Client: The target is a core-binding (CB) domain-containing protein from Planococcaceae.

Target sequence: MLGGYEAYRLKEGISPVTLVTELELLKAFVRFVNLRNNKQLEPYEIKPADVRAFLDQEKDKGLKASTVKRKMYHIRQYFHYLWKVGKVPVDFMPKFEYELVIEKQPATLLYADFAKEKRKVLQYPTLALNAKLYFLFAMAGFRMREIERLQSKHFRDLGDRIEMNFVTSQDVFWQLIFEDSAEVAVIVQAMERALFREHDYLVASDKKYGPDYLRNNMKEIYLGLTSLLPKRFKTEEVRMAYIYDLYKVQEKSFDEMVELLGVTPMSLTSALKLVFESYK

Starting minibinder: SIEEKLKKLLEMVKEGAPKNDIYDLGSEIEDEMGDNFALEALLKDIYIGAFDNEELAEEIEDIIEGYKERQQ

Co-folded model of the target and the binder:
Amino acid sequence: MLGGYEAYRLKEGISPVTLVTELELLKAFVRFVNLRNNKQLEPYEIKPADVRAFLDQEKDKGLKASTVKRKMYHIRQYFHYLWKVGKVPVDFMPKFEYELVIEKQPATLLYADFAKEKRKVLQYPTLALNAKLYFLFAMAGFRMREIERLQSKHFRDLGDRIEMNFVTSQDVFWQLIFEDSAEVAVIVQAMERALFREHDYLVASDKKYGPDYLRNNMKEIYLGLTSLLPKRFKTEEVRMAYIYDLYKVQEKSFDEMVELLGVTPMSLTSALKLVFESYK
Amino acid sequence: SIEEKLKKLLEMVKEGAPKNDIYDLGSEIEDEMGDNFALEALLKDIYIGAFDNEELAEEIEDIIEGYKERQQ
Repeated sequence: MLGGYEAYRLKEGISPVTLVTELELLKAFVRFVNLRNNKQLEPYEIKPADVRAFLDQEKDKGLKASTVKRKMYHIRQYFHYLWKVGKVPVDFMPKFEYELVIEKQPATLLYADFAKEKRKVLQYPTLALNAKLYFLFAMAGFRMREIERLQSKHFRDLGDRIEMNFVTSQDVFWQLIFEDSAEVAVIVQAMERALFREHDYLVASDKKYGPDYLRNNMKEIYLGLTSLLPKRFKTEEVRMAYIYDLYKVQEKSFDEMVELLGVTPMSLTSALKLVFESYK
Repeated sequence: SIEEKLKKLLEMVKEGAPKNDIYDLGSEIEDEMGDNFALEALLKDIYIGAFDNEELAEEIEDIIEGYKERQQ
């Protein structure tokens, strides 16, 4: 049943590691369907019910839905091969439906867990300014692709507060006020540092800025932050937690959240759907 | 379509395309699709070296499936 499949996949240029994994799964699948049907099946005798029963068995073992879905993908590739070489008259797998609820684990991260560390992080004497800035903006809902674009010209020092005016890649005007004295101090320090550089970028080095700096230095920034925080600092999880906090704890309206996050209404709708899936 | 761009992103990752090309297409998809925290994480994590190409492909496949489910 599997004799030609290995050669077929090698001819397609699959990596040896992936192929070993595929073959072990397919051997288990073939063994299962033969046992279930109490005989050695020909490929054309395998029914959708056999595939469903195998996936049900894998799910009943307590495997994650994503793992079961990957097994289904490999079986789908196998049946495509069987159809291509004439071993089955019809490939039923493209229309095969198997209901998997991909359960996202409830988010255990609360925004408050990071917010209570904010002043410690921003005022930590040996933490690099670029790491402080990344933390500050990530806590305000910025993504890496916004943070890499921030320049001194986007910020106005009003003394006791900082006004940000920024235009997103979606042409959304984003205005924020930073009033926390620790945040103000960090932003002012970055603006003053930029006066001595040949560019205006906040999260940068003397000679590298924008995409050339932040993308290439993310690992160093994360190591610096992780050394001070009880959890690994994952900006996407922090942003999800922030959106949940705005909605459920702070009770902001949809329109207020659009303004605070600098997003389109469509983007916020998408985010809230995902947040509610995670924070159920 | 967004689904077609996601499938192109999947093929780029499987082929080992440059990280910046993956990031640029992924950012375009984000602007069109709206927020997706898994995609946001992927676009950051490719620079941290947290995934190999097979793991990145699996993450994109999960994003595609989730997108299709939410379109119903």

Consultant: Every structure and effect on binding discussed here is a computed prediction, not a measurement.

Client: Is the binder variant with Lys14→Asn, Glu30→Lys and Asp35→Ser predicted to improve on the start, our first reference?

Consultant: No, it is a large step backward, with no reliable bound model. Lys14 has no steady target contact, but Glu30 forms salt bridges with target Arg143 and Arg145, and Asp35 with Arg143 and Arg239. Removing two acids and adding a lysine probably clashes with this positive patch, though no single mutation can be blamed.

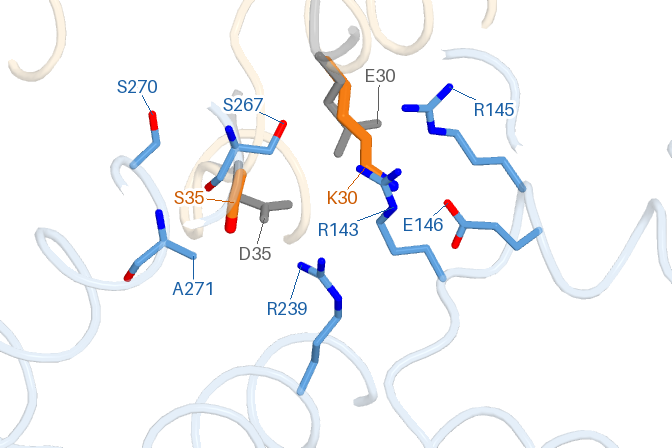
Asp35→Ser and Glu30→Lys laid onto the reference pose near target Arg143, Arg145 and Arg239, with old side chains gray, new ones orange and target residues blue. Here and below, any dashes link polar atoms that lie close in one sampled model; only those that persist from model to model count as bonds in the text.

Client: Gain, loss or no change from Glu30→Gln, Leu43→Glu and Asp62→Glu?

Consultant: Essentially no predicted change, so the reference stays. Gln30 gives up both salt bridges and only brushes the target arginines. Binder position 43 grazes target Met144 either way, and 62 has no steady partner. The charge at 30 seems dispensable, at least in this combination.

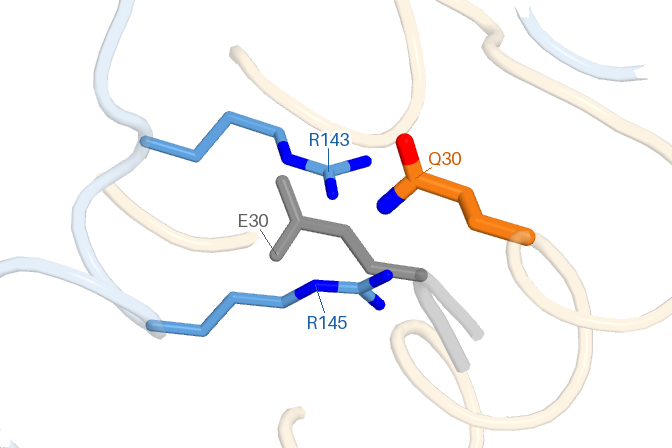
Glu30→Gln beside target Arg143 and Arg145.

Client: Does Lys44→Met make this a better binder?

Consultant: Yes, it is predicted to, and this variant becomes the reference. Lys44 lies against target Met144 and Met218 and pairs with Glu236. Methionine instead meets target Tyr222, Lys234 and Thr235, while binder Asp45 gains a salt bridge to Lys234. A flexible, nonpolar chain may suit this partly hydrophobic surface better than a charge.

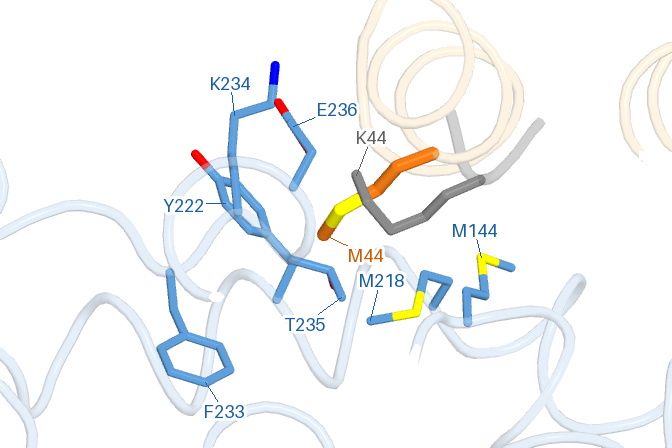
Lys44→Met among target Met144, Met218, Tyr222, Lys234 and Glu236.

Client: Does Glu54→Phe sacrifice binding strength?

Consultant: Yes, predicted strength falls, so the reference stays. Glu54 touches target Thr21 and forms a salt bridge with target Arg70. The ring loses that bridge but also reaches target Leu25, Thr67, Lys71 and His74. Elsewhere, binder Asn20 and Tyr23 lose their hydrogen bonds to the target, so the broader local packing may come at their expense.

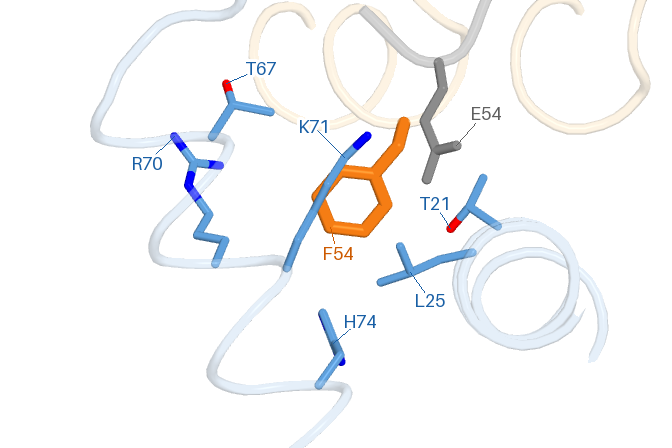
Glu54→Phe near target Thr21, Leu25, Arg70 and His74.

Client: What does Glu30→Arg do to the interaction with the target?

Consultant: It loosens the predicted interaction greatly, leaving no trustworthy placement, and is dropped. An acid paired with target Arg143 and Arg145 becomes a positive charge. Since neutral glutamine is tolerated here, repulsion or bulk is a likelier cause than the missing salt bridges.

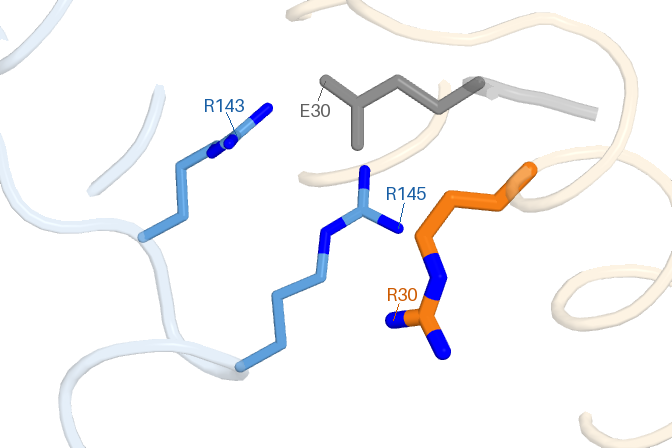
Glu30→Arg beside target Arg143 and Arg145.

Client: Is the variant with Tyr23→Glu, Asp24→Glu and Tyr47→Arg predicted to improve on the reference?

Consultant: No, it is roughly equal and is not kept. Position 23 trades its contacts with target Met144 and Arg145 for a salt bridge to Arg215, while position 24 loses its own bridge to that arginine. Arg47 preserves the tyrosine's packing and pairs with target Glu148, but sits near the like-charged Arg215. The gains and losses plausibly cancel.

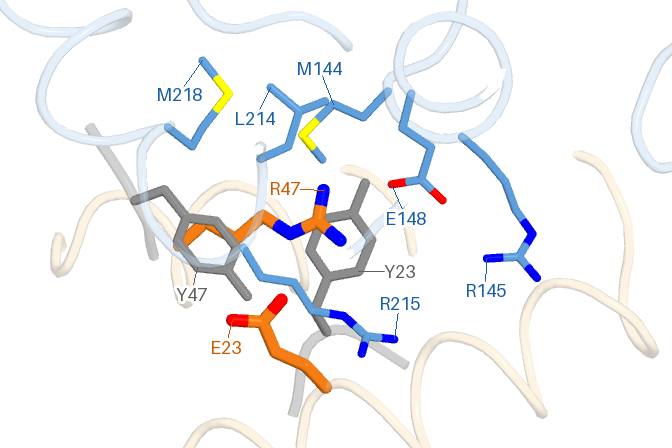
Tyr47→Arg and Tyr23→Glu near target Met144, Arg145, Glu148 and Arg215.

Client: Gain, loss or no change from Asp24→Phe?

Consultant: A large predicted loss, so Asp24 stays. This second-helix acid pairs with target Arg215, and with phenylalanine the binder cannot be placed reliably. The variant carrying Glu24 holds up with little contact there, so the ring's bulk may be the trouble, or Arg215 may need an acid nearby, which Glu23 supplies in that variant.

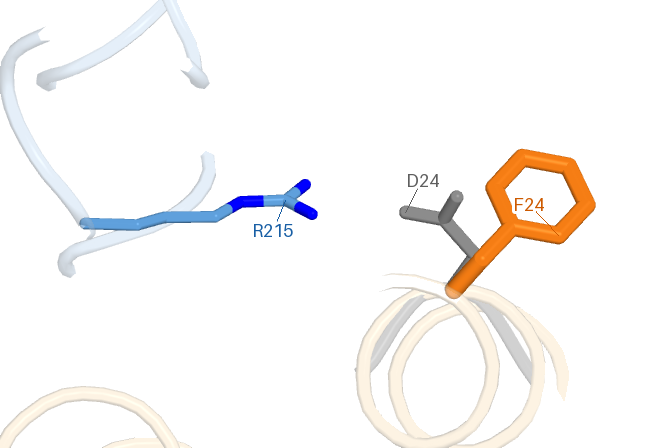
Asp24→Phe laid onto the reference pose beside target Arg215.

Client: Does Phe37→Ser make this a better binder?

Consultant: No, a far worse one in the prediction, and it is discarded. From the third helix, Phe37 nestles among target Arg239, Met240, Ile243, Ala271, Leu274 and Val275. Small, polar serine only skims Met240 and Leu274, which suggests the ring is a hydrophobic anchor.

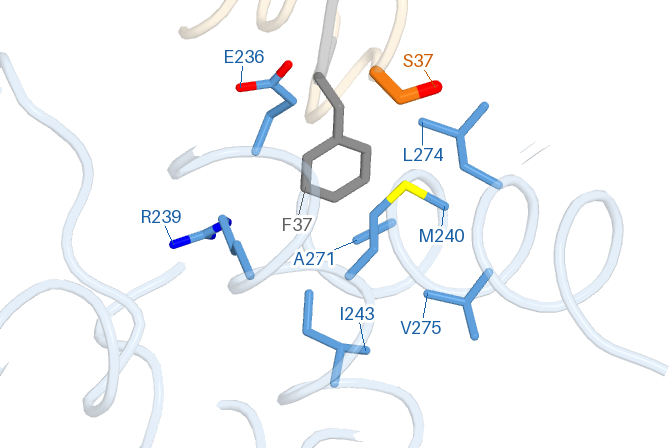
Phe37→Ser among target Met240, Ile243, Ala271, Leu274 and Val275.

Client: Does Glu40→Trp sacrifice binding strength?

Consultant: Yes, predicted strength drops sharply, and the reference stays. Glu40, also on the third helix, bridges target Arg143 and Arg239. Tryptophan removes the charge and may be too large to fit between them, though there is no dependable model of this complex to confirm it.

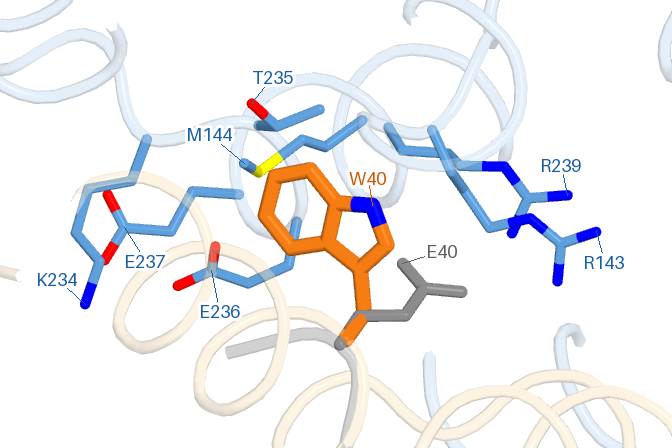
Glu40→Trp laid onto the reference pose near target Arg143, Glu236 and Arg239.

Client: What do Glu40→Gln, Glu54→Phe and Glu58→Asp do to the interaction?

Consultant: They tighten the predicted interaction, and all three join Met44 in the reference. Gln40 retains only faint contact with target Arg143 and Arg239. On the fourth helix, both salt bridges to target Arg70 go: Asp58 has no steady partner, and Phe54 rests against that arginine and His74. Binder Met44 also gains contact with target Met144. Since Phe54 alone fares worse, context seems to matter, but the contacts do not clearly explain the gain.

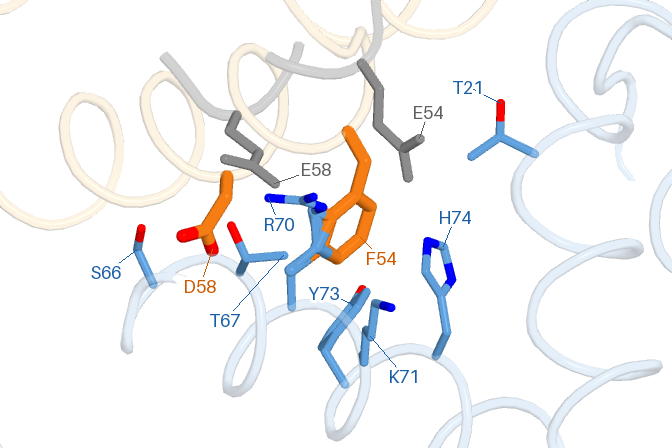
Glu54→Phe and Glu58→Asp near target Arg70 and His74.

Client: Is the variant with Gly34→Asn, Asp45→Asn and Tyr47→Met predicted to improve on this reference?

Consultant: No, it is a step backward and is set aside. In the loop where glycine makes little contact, Asn34 meets target Met266 and hydrogen-bonds to Ser267. Position 45, unengaged in this reference, gains a hydrogen bond to target Lys234, and position 47 swaps target Met144 for Met218. However, binder Asp35 loses its bridge to target Arg143, which may offset these additions.

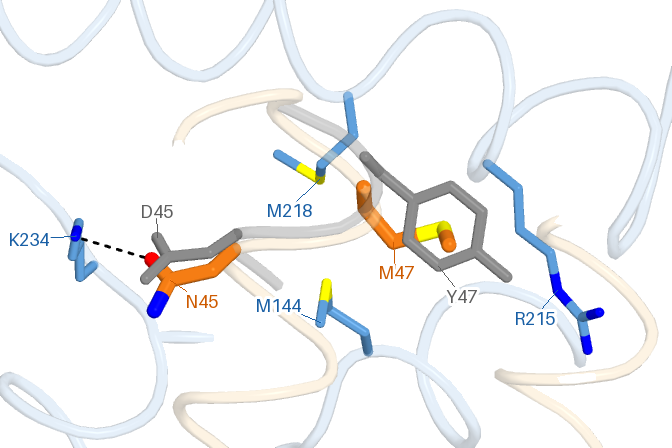
Tyr47→Met and Asp45→Asn near target Met144, Arg215, Met218 and Lys234.

Client: Gain, loss or no change from Tyr47→Met alone?

Consultant: A predicted loss, so tyrosine stays. Methionine still touches target Met144 and Arg215 and adds Met218, but binder Met44 loses contact with Met144. A broad, flat group may fit better here, which would also account for the variant carrying Arg47 holding up.

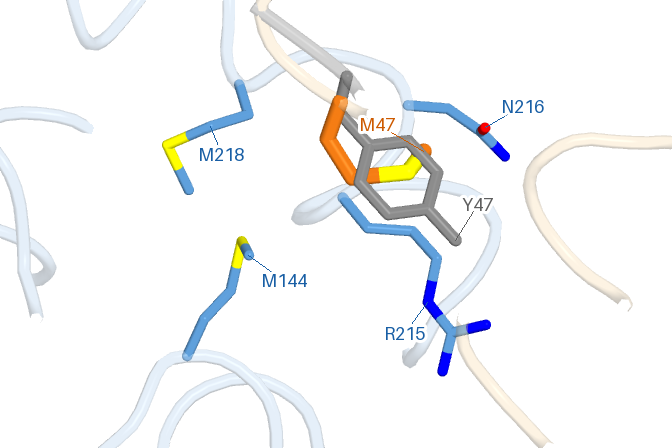
Tyr47→Met beside target Met144, Arg215 and Met218.

Client: Do Glu15→Thr, Asp35→Glu and Phe54→Leu make this a better binder?

Consultant: No, it is predicted to be about the same, and none is carried forward. Position 15 has no steady contact either way. Glu35 preserves the bridges to target Arg143 and Arg239, and Leu54 keeps target His74 while exchanging Arg70 for Thr18. Retaining an acid and a hydrophobe at these two positions seems sufficient.

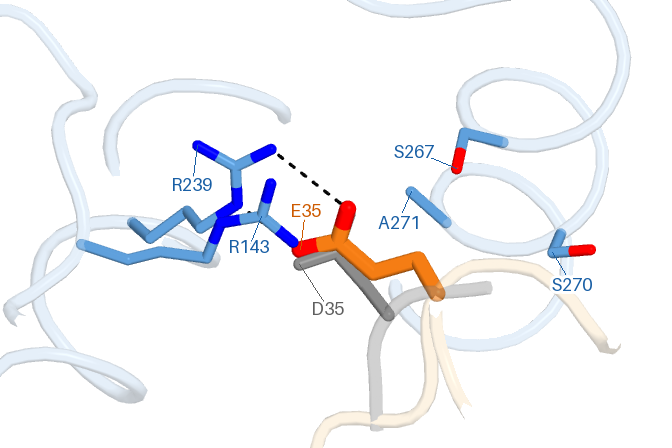
Asp35→Glu near target Arg143, Arg239, Ser270 and Ala271.

Client: Do Gly34→Asn, Ala50→Glu and Glu69→Lys sacrifice binding strength?

Consultant: Yes, predicted strength is lost, and the reference stays. Asn34 again reaches target Met266 and Ser267, position 50 gains only a glancing contact with target Lys219, and 69 remains unengaged. Binder Tyr23 and Ser27 lose hydrogen bonds to target Arg145. Both Asn34 variants fare worse, hinting that the loop prefers glycine, but neither isolates that mutation.

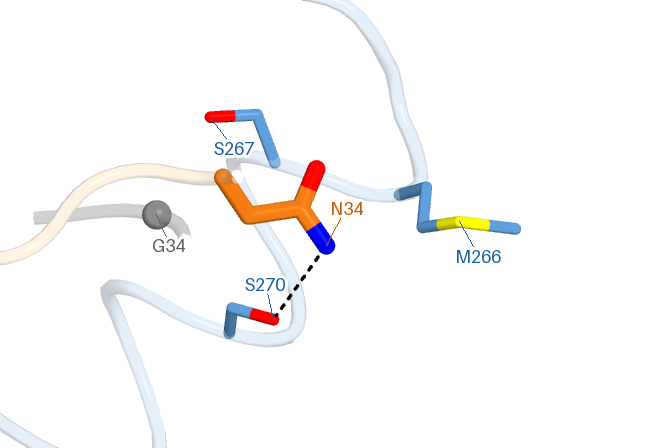
Gly34→Asn near target Met266, Ser267 and Ser270.

Client: Which design is best overall?

Consultant: The one carrying Glu40→Gln, Lys44→Met, Glu54→Phe and Glu58→Asp. It is predicted to bind far better than the start, with a confidently modelled interface.

Final sequence: SIEEKLKKLLEMVKEGAPKNDIYDLGSEIEDEMGDNFALQALLMDIYIGAFDNFELADEIEDIIEGYKERQQ

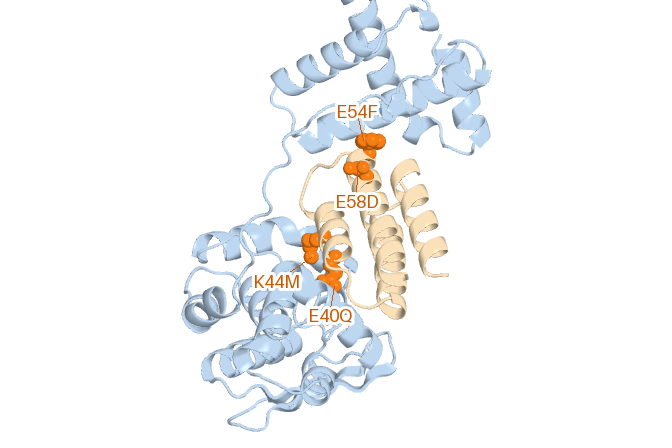
The whole final complex, with the target pale blue, the binder pale orange and the mutated side chains as orange spheres.

Client: What does this target want from a binder?

Consultant: The predictions favor hydrophobic packing bordered by acids. Binder Phe37 supplies a large ring for the patch around target Met240 and Leu274, while nonpolar Met44 and Ile48 and aromatic Tyr47 cover the region of target Met144 and Met218. Binder Asp24, Glu30, Asp31 and Asp35 complement the target's arginines at 143, 145, 215 and 239. A hydrophobe at binder position 54 is favored only alongside Gln40 and Asp58.

Glutamine appears acceptable at binder positions 30 and 40, but the predictions argue against a positive charge at 30, bulky aromatics at 24 or 40, a small polar residue at 37 and methionine at 47. Extra local contacts are no guarantee of improvement when others loosen elsewhere.